# Shaping an antibody against a ribonuclease P protein

Let's begin with an arginine. It sits on a helix of our target, the ribonuclease P protein component from Caldanaerobius, among other positively charged side chains, and both chains of our antibody Fv reach toward it. Every structure and binding effect here is predicted by computation, and none is measured.

The target: MLHTIRLKRSDDFKNVFENGRYLSNEYFVVYYFKNGLNYNRVGFSSSKRIGKKVRRNRAKRLLKEVYRINEENIKKGYDIVLIARDGIFEVDFYKLQETFILTLKRGNLIAD

The starting antibody: VH: DVQLQESGPGLVKPSQSLSLTCTVTGYSITRVNYWNWIRQFPGNELEWMGYIDDTGYTYYNPSLKSRISITRDTSKNQFFLQLNPVTTEDTATYYCARAGILDSYFDYWGQGTLVTVSA VL: DIKMTQSPSLMSASPGEKVTMTCSASSSSDAFYWYQQKPRSSPKPWIYLTSKLASGVPARFSGSGSGTSYSLTISSMEAEDAATYYCQQLEYNLPTFGAGTKLEIK

A model of the two together, with the target as the first chain:
């Protein structure tokens, strides 16, 4: 990732879940919280409803890829947690990316 | 504190529709979670029936798919079960329950409401 | 169709005894749960993700297992532990419960 680091600490995930805003669709949930830094921190997770670990890891990898491709268009200064849902496999990558951009735009996370 | 409470008629005639309401307090049903119906038969066996999630997406137990509908009213913070038609085999205690998105266990349950299907 | 088999269906234990009950699934699962239910009460979350204790569950409880075989253990039985315990697995968005193990105090 060019200018985003990974969110790793459980307390940082908890802060985003408890104090952040969120937007949801059938493919993923995005939680976000203004962190006061000049860069983003991003975490990736998946619902147990997706299935076994291999399938959950595939879902997380799709979210990592869509974030990586669009990272330069994302506003800086946010802690972001992306959670994959089971619907993520019902859509091709182009639709997932389109939904990702539109969702982040609704959250005012896309730089103009 | 999150609380769930089932309500609806306790007696339903065979071939008619069972309709139940779950009223949720202390937490918005539009926050990220799964909102479930689970029933317990007189022999104490538990059956998961289905959910409606925070986006309004529903998923049903295949055994019930032709008879079940789960809906919600976000303005009242309620979600609903409809089972149609019912038989005496549908006599059970009906629970509503919340499950989190990540760990997906049923962390809050209502008190349960007994529904008897009898002529 | 995933079939869950709990064993035994009924058991008794004296205070202080170690208690172990088992649950097996017809296919492998890595999302596995236990619930406690007392008479006239709703089930309560007890153990989640095989071995993690739900909030308020006493440390004498433990969970273990992998693949198709799982267990709940009470290191030292107490009278308040008398209840019915249900296992539950989660496979592709479909929760399935065992028939329960009723645990009585002697």
């Amino acid at each position: 990732m060019l200018h985003t680091i990974r969110l790793k600490r459980s307390d940082d995930f908890k802060n985003v879940f408890e104090n952040g805003r969120y937007l949801s669709n059938e493919y993923f949930v995005v939680y976000y919280f203004k962190n006061g830094l000049n860069y983003n921190r991003v975490g990736f997770s998946s619902s147990k409803r997706i299935g076994k670990k291999v399938r959950r890891n595939r879902a997380k990898r799709l979210l990592k890829e869509v974030y990586r491709i669009n990272e330069e268009n994302i506003k800086k200064g946010y802690d972001i947690v992306l959670i994959a849902r089971d619907g993520i496999f019902e859509v091709d990558f182009y639709k997932l990316q389109e939904t990702f951009i539109l969702t982040l735009k609704r959250g005012n996370l896309i730089a103009d | 504190d999150v609380q769930l409470q089932e309500s609806g008629p306790g007696l339903v005639k065979p071939s008619q529709s069972l309709s139940l309401t779950c009223t949720v307090t202390g937490y918005s049903i539009t926050r990220v979670n799964y909102w479930n119906w689970i029933r317990q038969f007189p022999g104490n066996e538990l059956e998961w029936m289905g959910y409606i999630d925070d986006t309004g997406y529903t998923y049903y137990n295949p055994s019930l798919k032709s008879r079940i509908s789960i809906t919600r009213d976000t303005s009242k913070n309620q979600f609903f079960l409809q089972l149609n038609p019912v038989t005496t085999e549908d006599t059970a205690t009906y629970y509503c329950a919340r499950a989190g998105i990540l760990d997906s266990y049923f962390d809050y349950w209502g008190q349960g409401t007994l529904v008897t299907v009898s002529a | 169709d995933i079939k869950m088999t709990q064993s035994p269906s009924l058991m008794s234990a004296s205070p202080g005894e170690k208690v172990t009950m088992t649950c097996s699934a017809s296919s492998s699962s890595d999302a596995f749960y236990w619930y406690q239910q007392k008479p006239r009460s709703s089930p309560k979350p007890w153990i989640y993700l095989t071995s993690k204790l739900a909030s308020g569950v006493p440390a004498r409880f433990s969970g273990s297992g992998s693949g198709t075989s799982y267990s709940l253990t009470i290191s030292s039985m107490e009278a308040e532990d008398a209840a019915t315990y249900y296992c539950q697995q989660l496979e592709y968005n479909l929760p399935t419960f065992g028939a329960g193990t009723k645990l009585e105090i002697k």

That arginine is Arg49. Antibody residues always carry the label heavy or light, and unlabelled residues are the target's. Numbering is sequential along each chain. Each mutant is built on and compared with the current lead, initially the starting antibody.

## 1. Light A31T/P95D

Light Ala31, in CDR-L1, has no lasting contact, and light Pro95, in CDR-L3, only grazes Arg49. Together, the replacements are predicted to improve binding greatly, and the mutant becomes the current lead.

The threonine rests against Lys48, and the aspartate forms a salt bridge with Arg49. Both plausibly help, outweighing lost hydrogen bonds from heavy Asn36 to Arg49 and light Asn93 to Asp86.

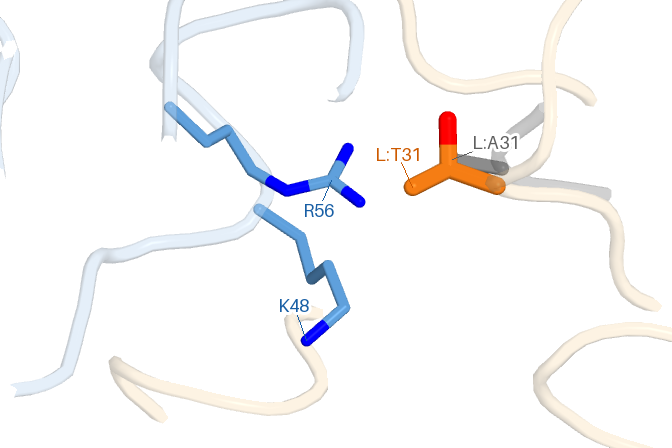
Light A31T near Lys48 and Arg56, with the old side chain gray, the new one orange and target residues blue. Only one of the repeated predictions is pictured each time, with dashes for its possible hydrogen bonds; the text counts only contacts that most of the models share.

## 2. Heavy Y51P/light Y33F

Heavy Tyr51, in CDR-H2, lies against Arg49, while light Tyr33, in CDR-L1, brushes Lys48. Predicted binding is reduced.

Neither new residue holds a contact, and light Asn93 loses its backbone hydrogen bonds to Arg49. Removing a ring from beside the arginine probably loosens its surroundings.

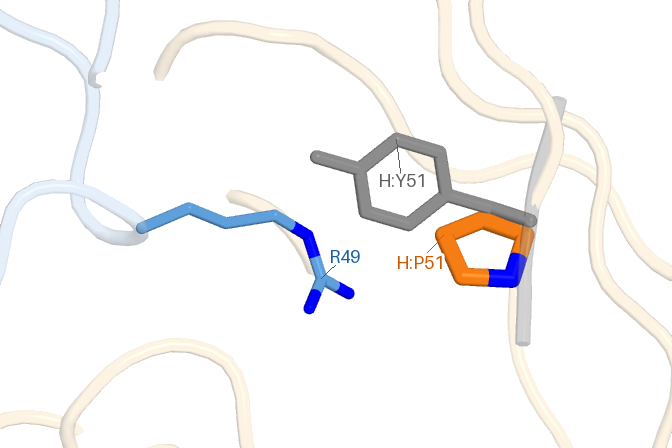
Heavy Y51P beside Arg49.

## 3. Heavy Y34W/light S28M

Heavy Tyr34, in CDR-H1, also flanks Arg49. Light Ser28, in CDR-L1, hydrogen-bonds to Lys52 through its backbone. This mutant scores far below the current lead.

Methionine keeps that bond, and tryptophan adds contact with Ser47, but contacts with Asn25, Arg55 and Arg85 slip elsewhere. The larger ring may displace its neighbours.

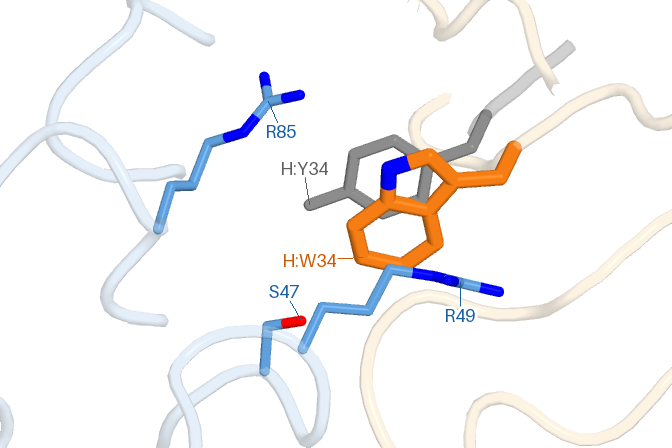
Heavy Y34W with Ser47, Arg49 and Arg85.

## 4. Heavy R31Y/L102I

Heavy Arg31, in CDR-H1, leans on Tyr22. Heavy Leu102, in CDR-H3, nestles against Phe17 and Ile83 and makes a backbone hydrogen bond with Lys48. Predicted binding is essentially unchanged, so the current lead stays.

Both new residues preserve those contacts, which likely explains the tolerance. A new salt bridge from heavy Asp103 to Lys48 brings no evident gain.

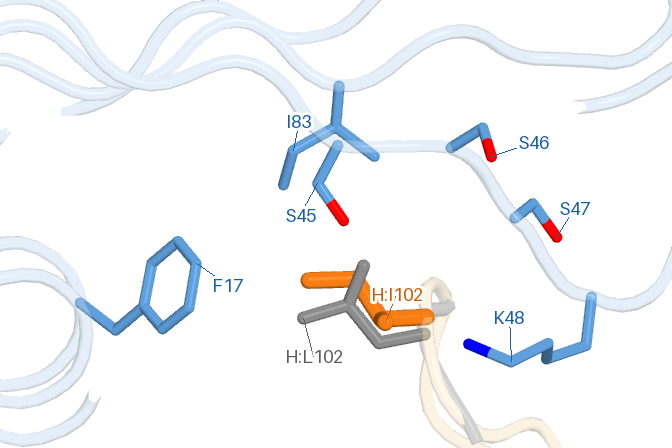
Heavy L102I near Phe17, Lys48 and Ile83.

## 5. Heavy Y34R/light L90I

Now we replace heavy Tyr34, beside Arg49, along with light Leu90, which touches Lys48 and Arg49 from CDR-L3. The pair is predicted to impair binding severely.

The new arginine hydrogen-bonds to Ser47 but brings positive charge close to Arg49, while isoleucine gives up most of leucine's contact. Repulsion and poorer packing could both contribute.

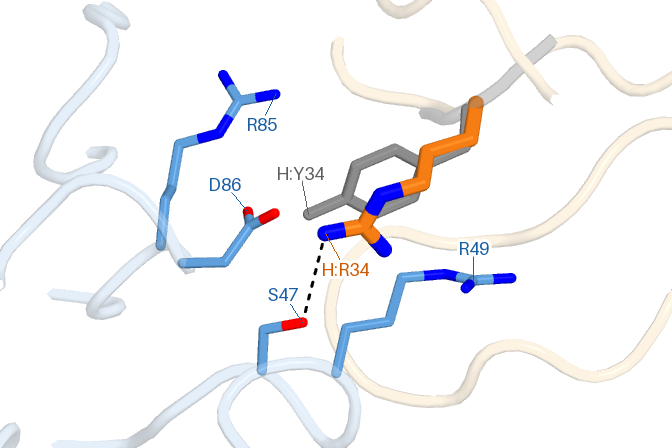
Heavy Y34R among Ser47, Arg49, Arg85 and Asp86.

## 6. Light T31Y/N93S

Light Thr31 touches Lys48, and light Asn93, in CDR-L3, holds Arg49 through backbone and side-chain hydrogen bonds. Predicted binding drops sharply.

Yet tyrosine adds hydrogen bonds to Gly51 and Arg56, and serine keeps the backbone bonds while reaching Asp86. The contacts don't explain this loss.

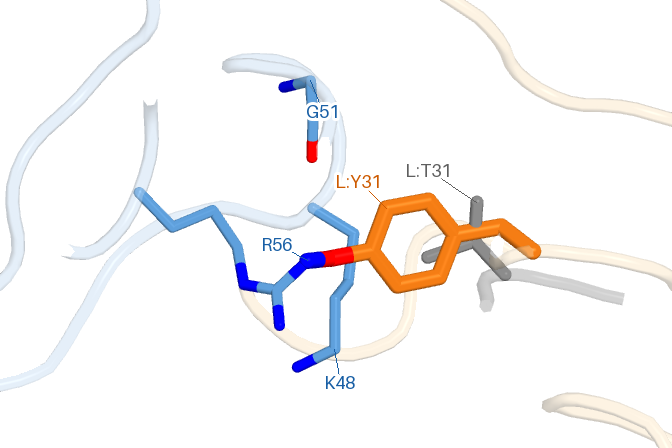
Light T31Y with Lys48, Gly51 and Arg56.

## 7. Heavy L102S/light L94P

Heavy Leu102 covers Phe17 and Ile83, whereas light Leu94, in CDR-L3, just skims Arg49. The result scores far below the current lead.

Serine retains the backbone bond but leaves the hydrophobic patch, a likely cost. Proline loses touch with the target and may also reshape its loop, since light Tyr92 lets go of Gly51 and Arg55.

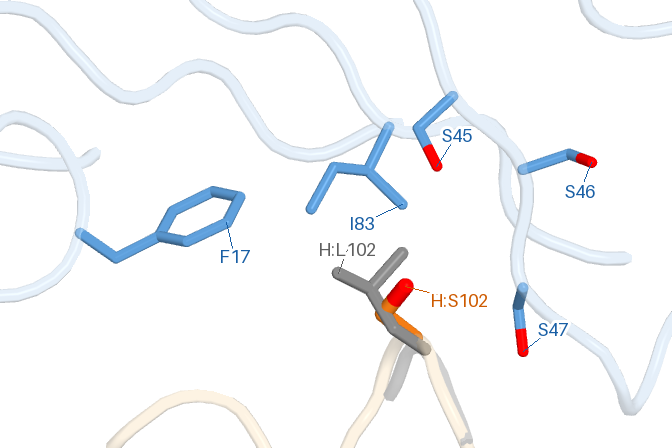
Heavy L102S facing Phe17 and Ile83.

## 8. Heavy D103Q/light D30R

Heavy Asp103, in CDR-H3, makes only glancing contact with Lys48. Light Asp30, in CDR-L1, forms a salt bridge with Arg56. Here predicted binding is greatly reduced.

Glutamine stays marginal, and the arginine finds no partner. Removing acids and adding a base probably suits this positive surface poorly.

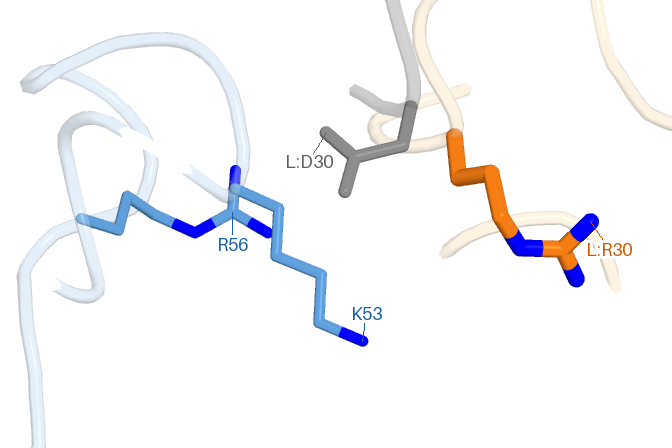
Light D30R near Lys53 and Arg56.

## 9. Heavy L102I/S104P

We return to heavy Leu102, against Phe17 and Ile83, and include heavy Ser104, which lightly brushes Ser47, Lys48 and Arg49. The mutant scores about level with the current lead and is not kept.

Isoleucine again preserves leucine's contacts, and proline settles against Arg49. The loop seems to accommodate both without benefiting.

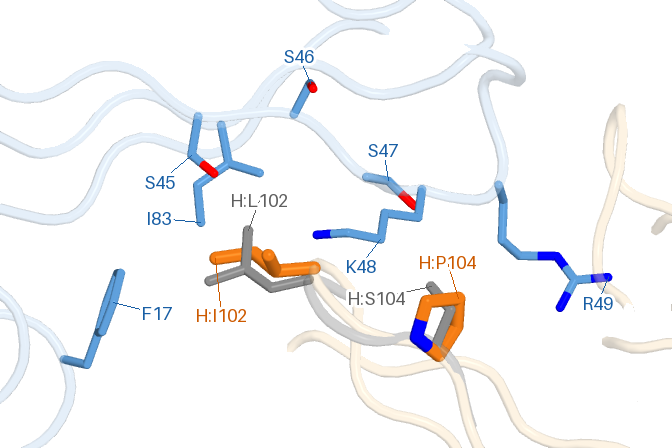
Heavy L102I/S104P with Phe17, Lys48, Arg49 and Ile83.

## 10. Heavy Y51D/light N93L

Both original residues engage Arg49, heavy Tyr51 by packing and light Asn93 by hydrogen bonding. These replacements are predicted to impair binding.

The new aspartate forms a salt bridge with Arg49, but light Asp95 loses its own, so the bridge is merely traded. Leucine touches Arg49 and Asp86 but cannot hydrogen-bond through its side chain, which may add to the cost of losing the ring.

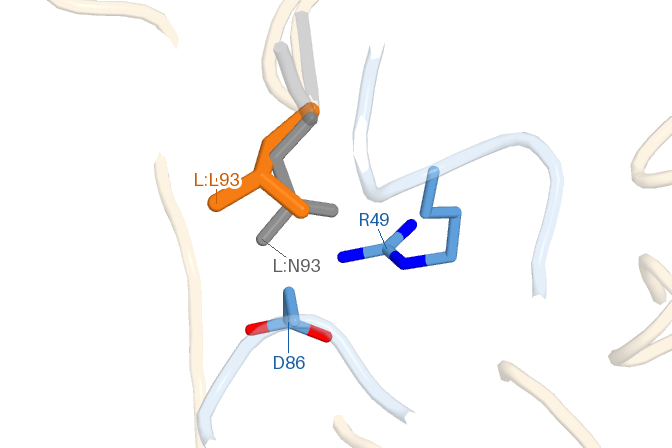
Light N93L beside Arg49 and Asp86.

## 11. Heavy L102F/D103Y

Aromatic rings now replace heavy Leu102, on the hydrophobic patch, and heavy Asp103, at the fringe of Lys48. Predicted binding is much reduced.

Phenylalanine touches Phe17 and Ser45 but loses Ile83 and the backbone bond to Lys48, suggesting that it fits poorly. Tyrosine removes a negative charge and gains no firm contact.

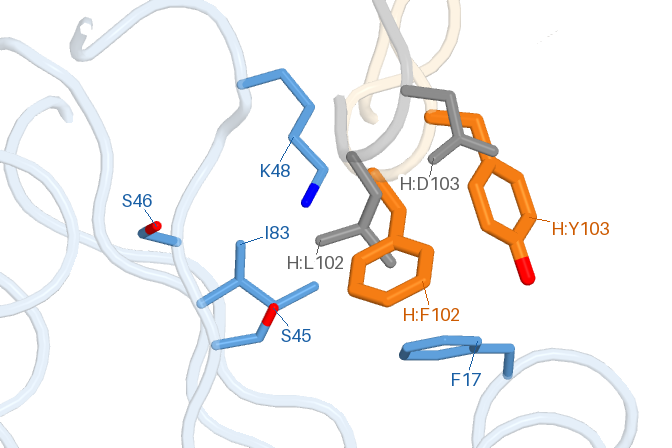
Heavy L102F/D103Y near Phe17, Ser45, Lys48 and Ile83.

## 12. Heavy Y57R/light Y92E

Heavy Tyr57, in CDR-H2, has no stable contact. Light Tyr92, in CDR-L3, lies along Gly51, Lys52 and Arg55. Predicted binding is improved, and this becomes the current lead, with the replacements from mutant 1 retained.

The arginine forms salt bridges with Asp86 and Glu90, and light Asn93 regains its bond to Asp86. Glutamate touches only Arg55, though its charge may suit the area. Pairing with the acidic patch is an appealing explanation, but neither replacement is tested alone.

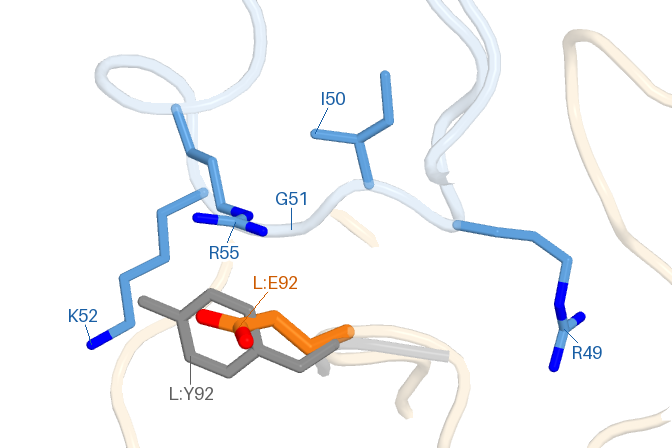
Light Y92E with Gly51, Lys52 and Arg55.

## 13. Heavy I101L/light L90Q

Heavy Ile101, in CDR-H3, contacts Ile83 and Arg85, and its backbone hydrogen-bonds to Ser47. Light Leu90 sits against Lys48 and Arg49. The mutant scores below the new current lead.

The new leucine keeps those heavy-chain contacts and adds Val29. However, glutamine loses Lys48, as does light Leu49, so weaker packing around that lysine may be responsible.

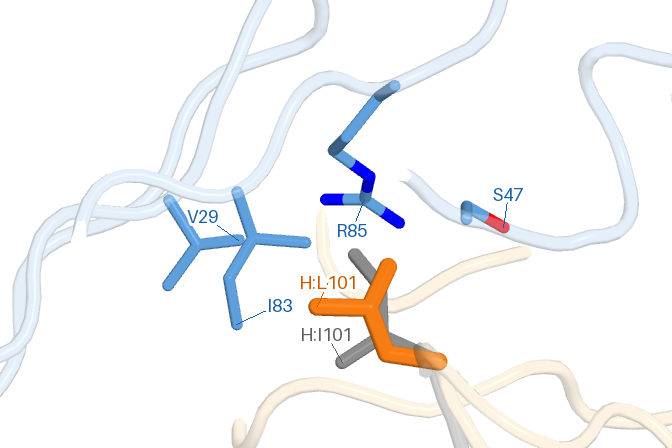
Heavy I101L among Val29, Ser47, Ile83 and Arg85.

## 14. Heavy L102V/light L90Y

Next come heavy Leu102, against Phe17 and Ile83, and light Leu90, against Lys48 and Arg49. This combination is predicted to impair binding greatly.

The shorter valine no longer reaches Phe17. Tyrosine keeps both partners but may crowd its loop, as light Asn93 loses hydrogen bonds to Asp86 and the Arg49 backbone.

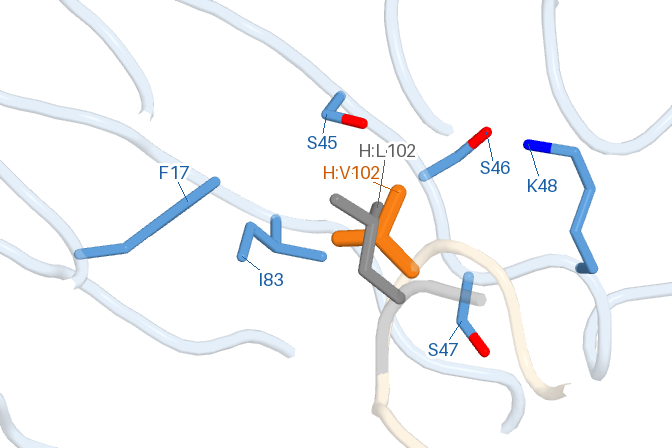
Heavy L102V near Phe17, Lys48 and Ile83.

## 15. Heavy I101K/light Y33L

Heavy Ile101 engages Ser47, Ile83 and Arg85, while light Tyr33 grazes Lys48. Predicted binding falls.

Lysine keeps Ile83 and reaches Phe17 and Tyr31, but loses Arg85 and the bond to Ser47. Its charge probably suits this largely hydrophobic spot poorly. The new leucine makes no lasting contact.

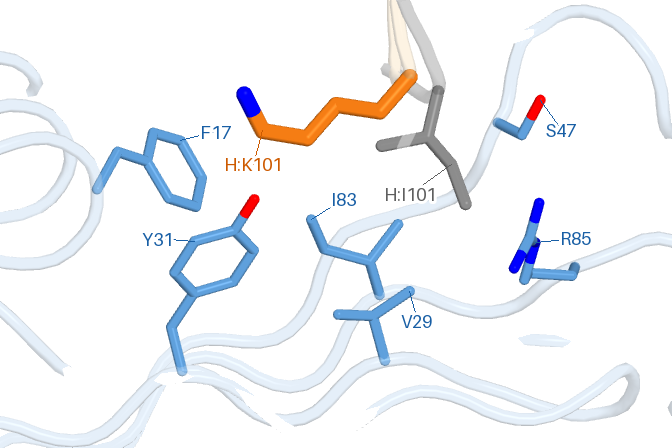
Heavy I101K with Phe17, Tyr31, Ser47, Ile83 and Arg85.

## What the predictions favor

The best design is mutant 12, carrying heavy Y57R and light A31T/Y92E/P95D. It scores far above the start, with a confidently predicted interface.

Its sequence: VH: DVQLQESGPGLVKPSQSLSLTCTVTGYSITRVNYWNWIRQFPGNELEWMGYIDDTGRTYYNPSLKSRISITRDTSKNQFFLQLNPVTTEDTATYYCARAGILDSYFDYWGQGTLVTVSA VL: DIKMTQSPSLMSASPGEKVTMTCSASSSSDTFYWYQQKPRSSPKPWIYLTSKLASGVPARFSGSGSGTSYSLTISSMEAEDAATYYCQQLEENLDTFGAGTKLEIK

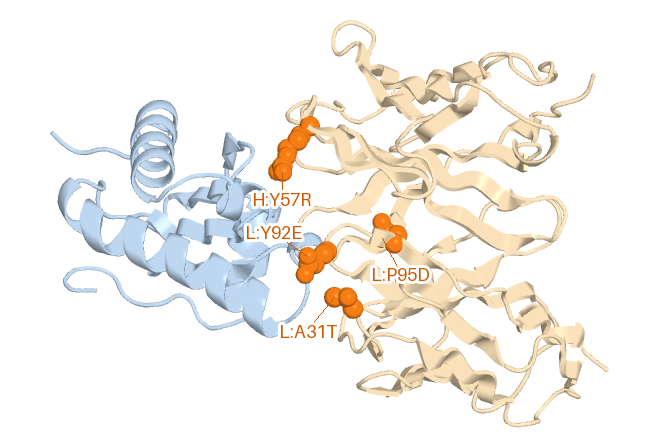
The final complex, target pale blue and antibody pale orange, with changed side chains as orange spheres.

Since replacements come in pairs, the lessons for single positions are inferences. Around Arg49, the predictions favor tyrosines at heavy 34 and 51, leucine at light 90, asparagine at light 93 and aspartate at light 95. Beside Lys48, they favor a small threonine at light 31.

On Phe17 and Ile83, heavy 102 does best as leucine or isoleucine, with its backbone bond to Lys48 intact and isoleucine beside it at heavy 101. Mutants with smaller or aromatic residues at heavy 102 fare much worse.

Charge is best matched locally: light Asp30 facing Arg56, heavy Asp53 and Asp54 facing Arg85, and heavy Arg57 facing Asp86 and Glu90. The predictions argue against placing positive charge near the target's arginines, crowding Arg49, or adding contacts at the expense of the hydrogen bonds and salt bridges already there.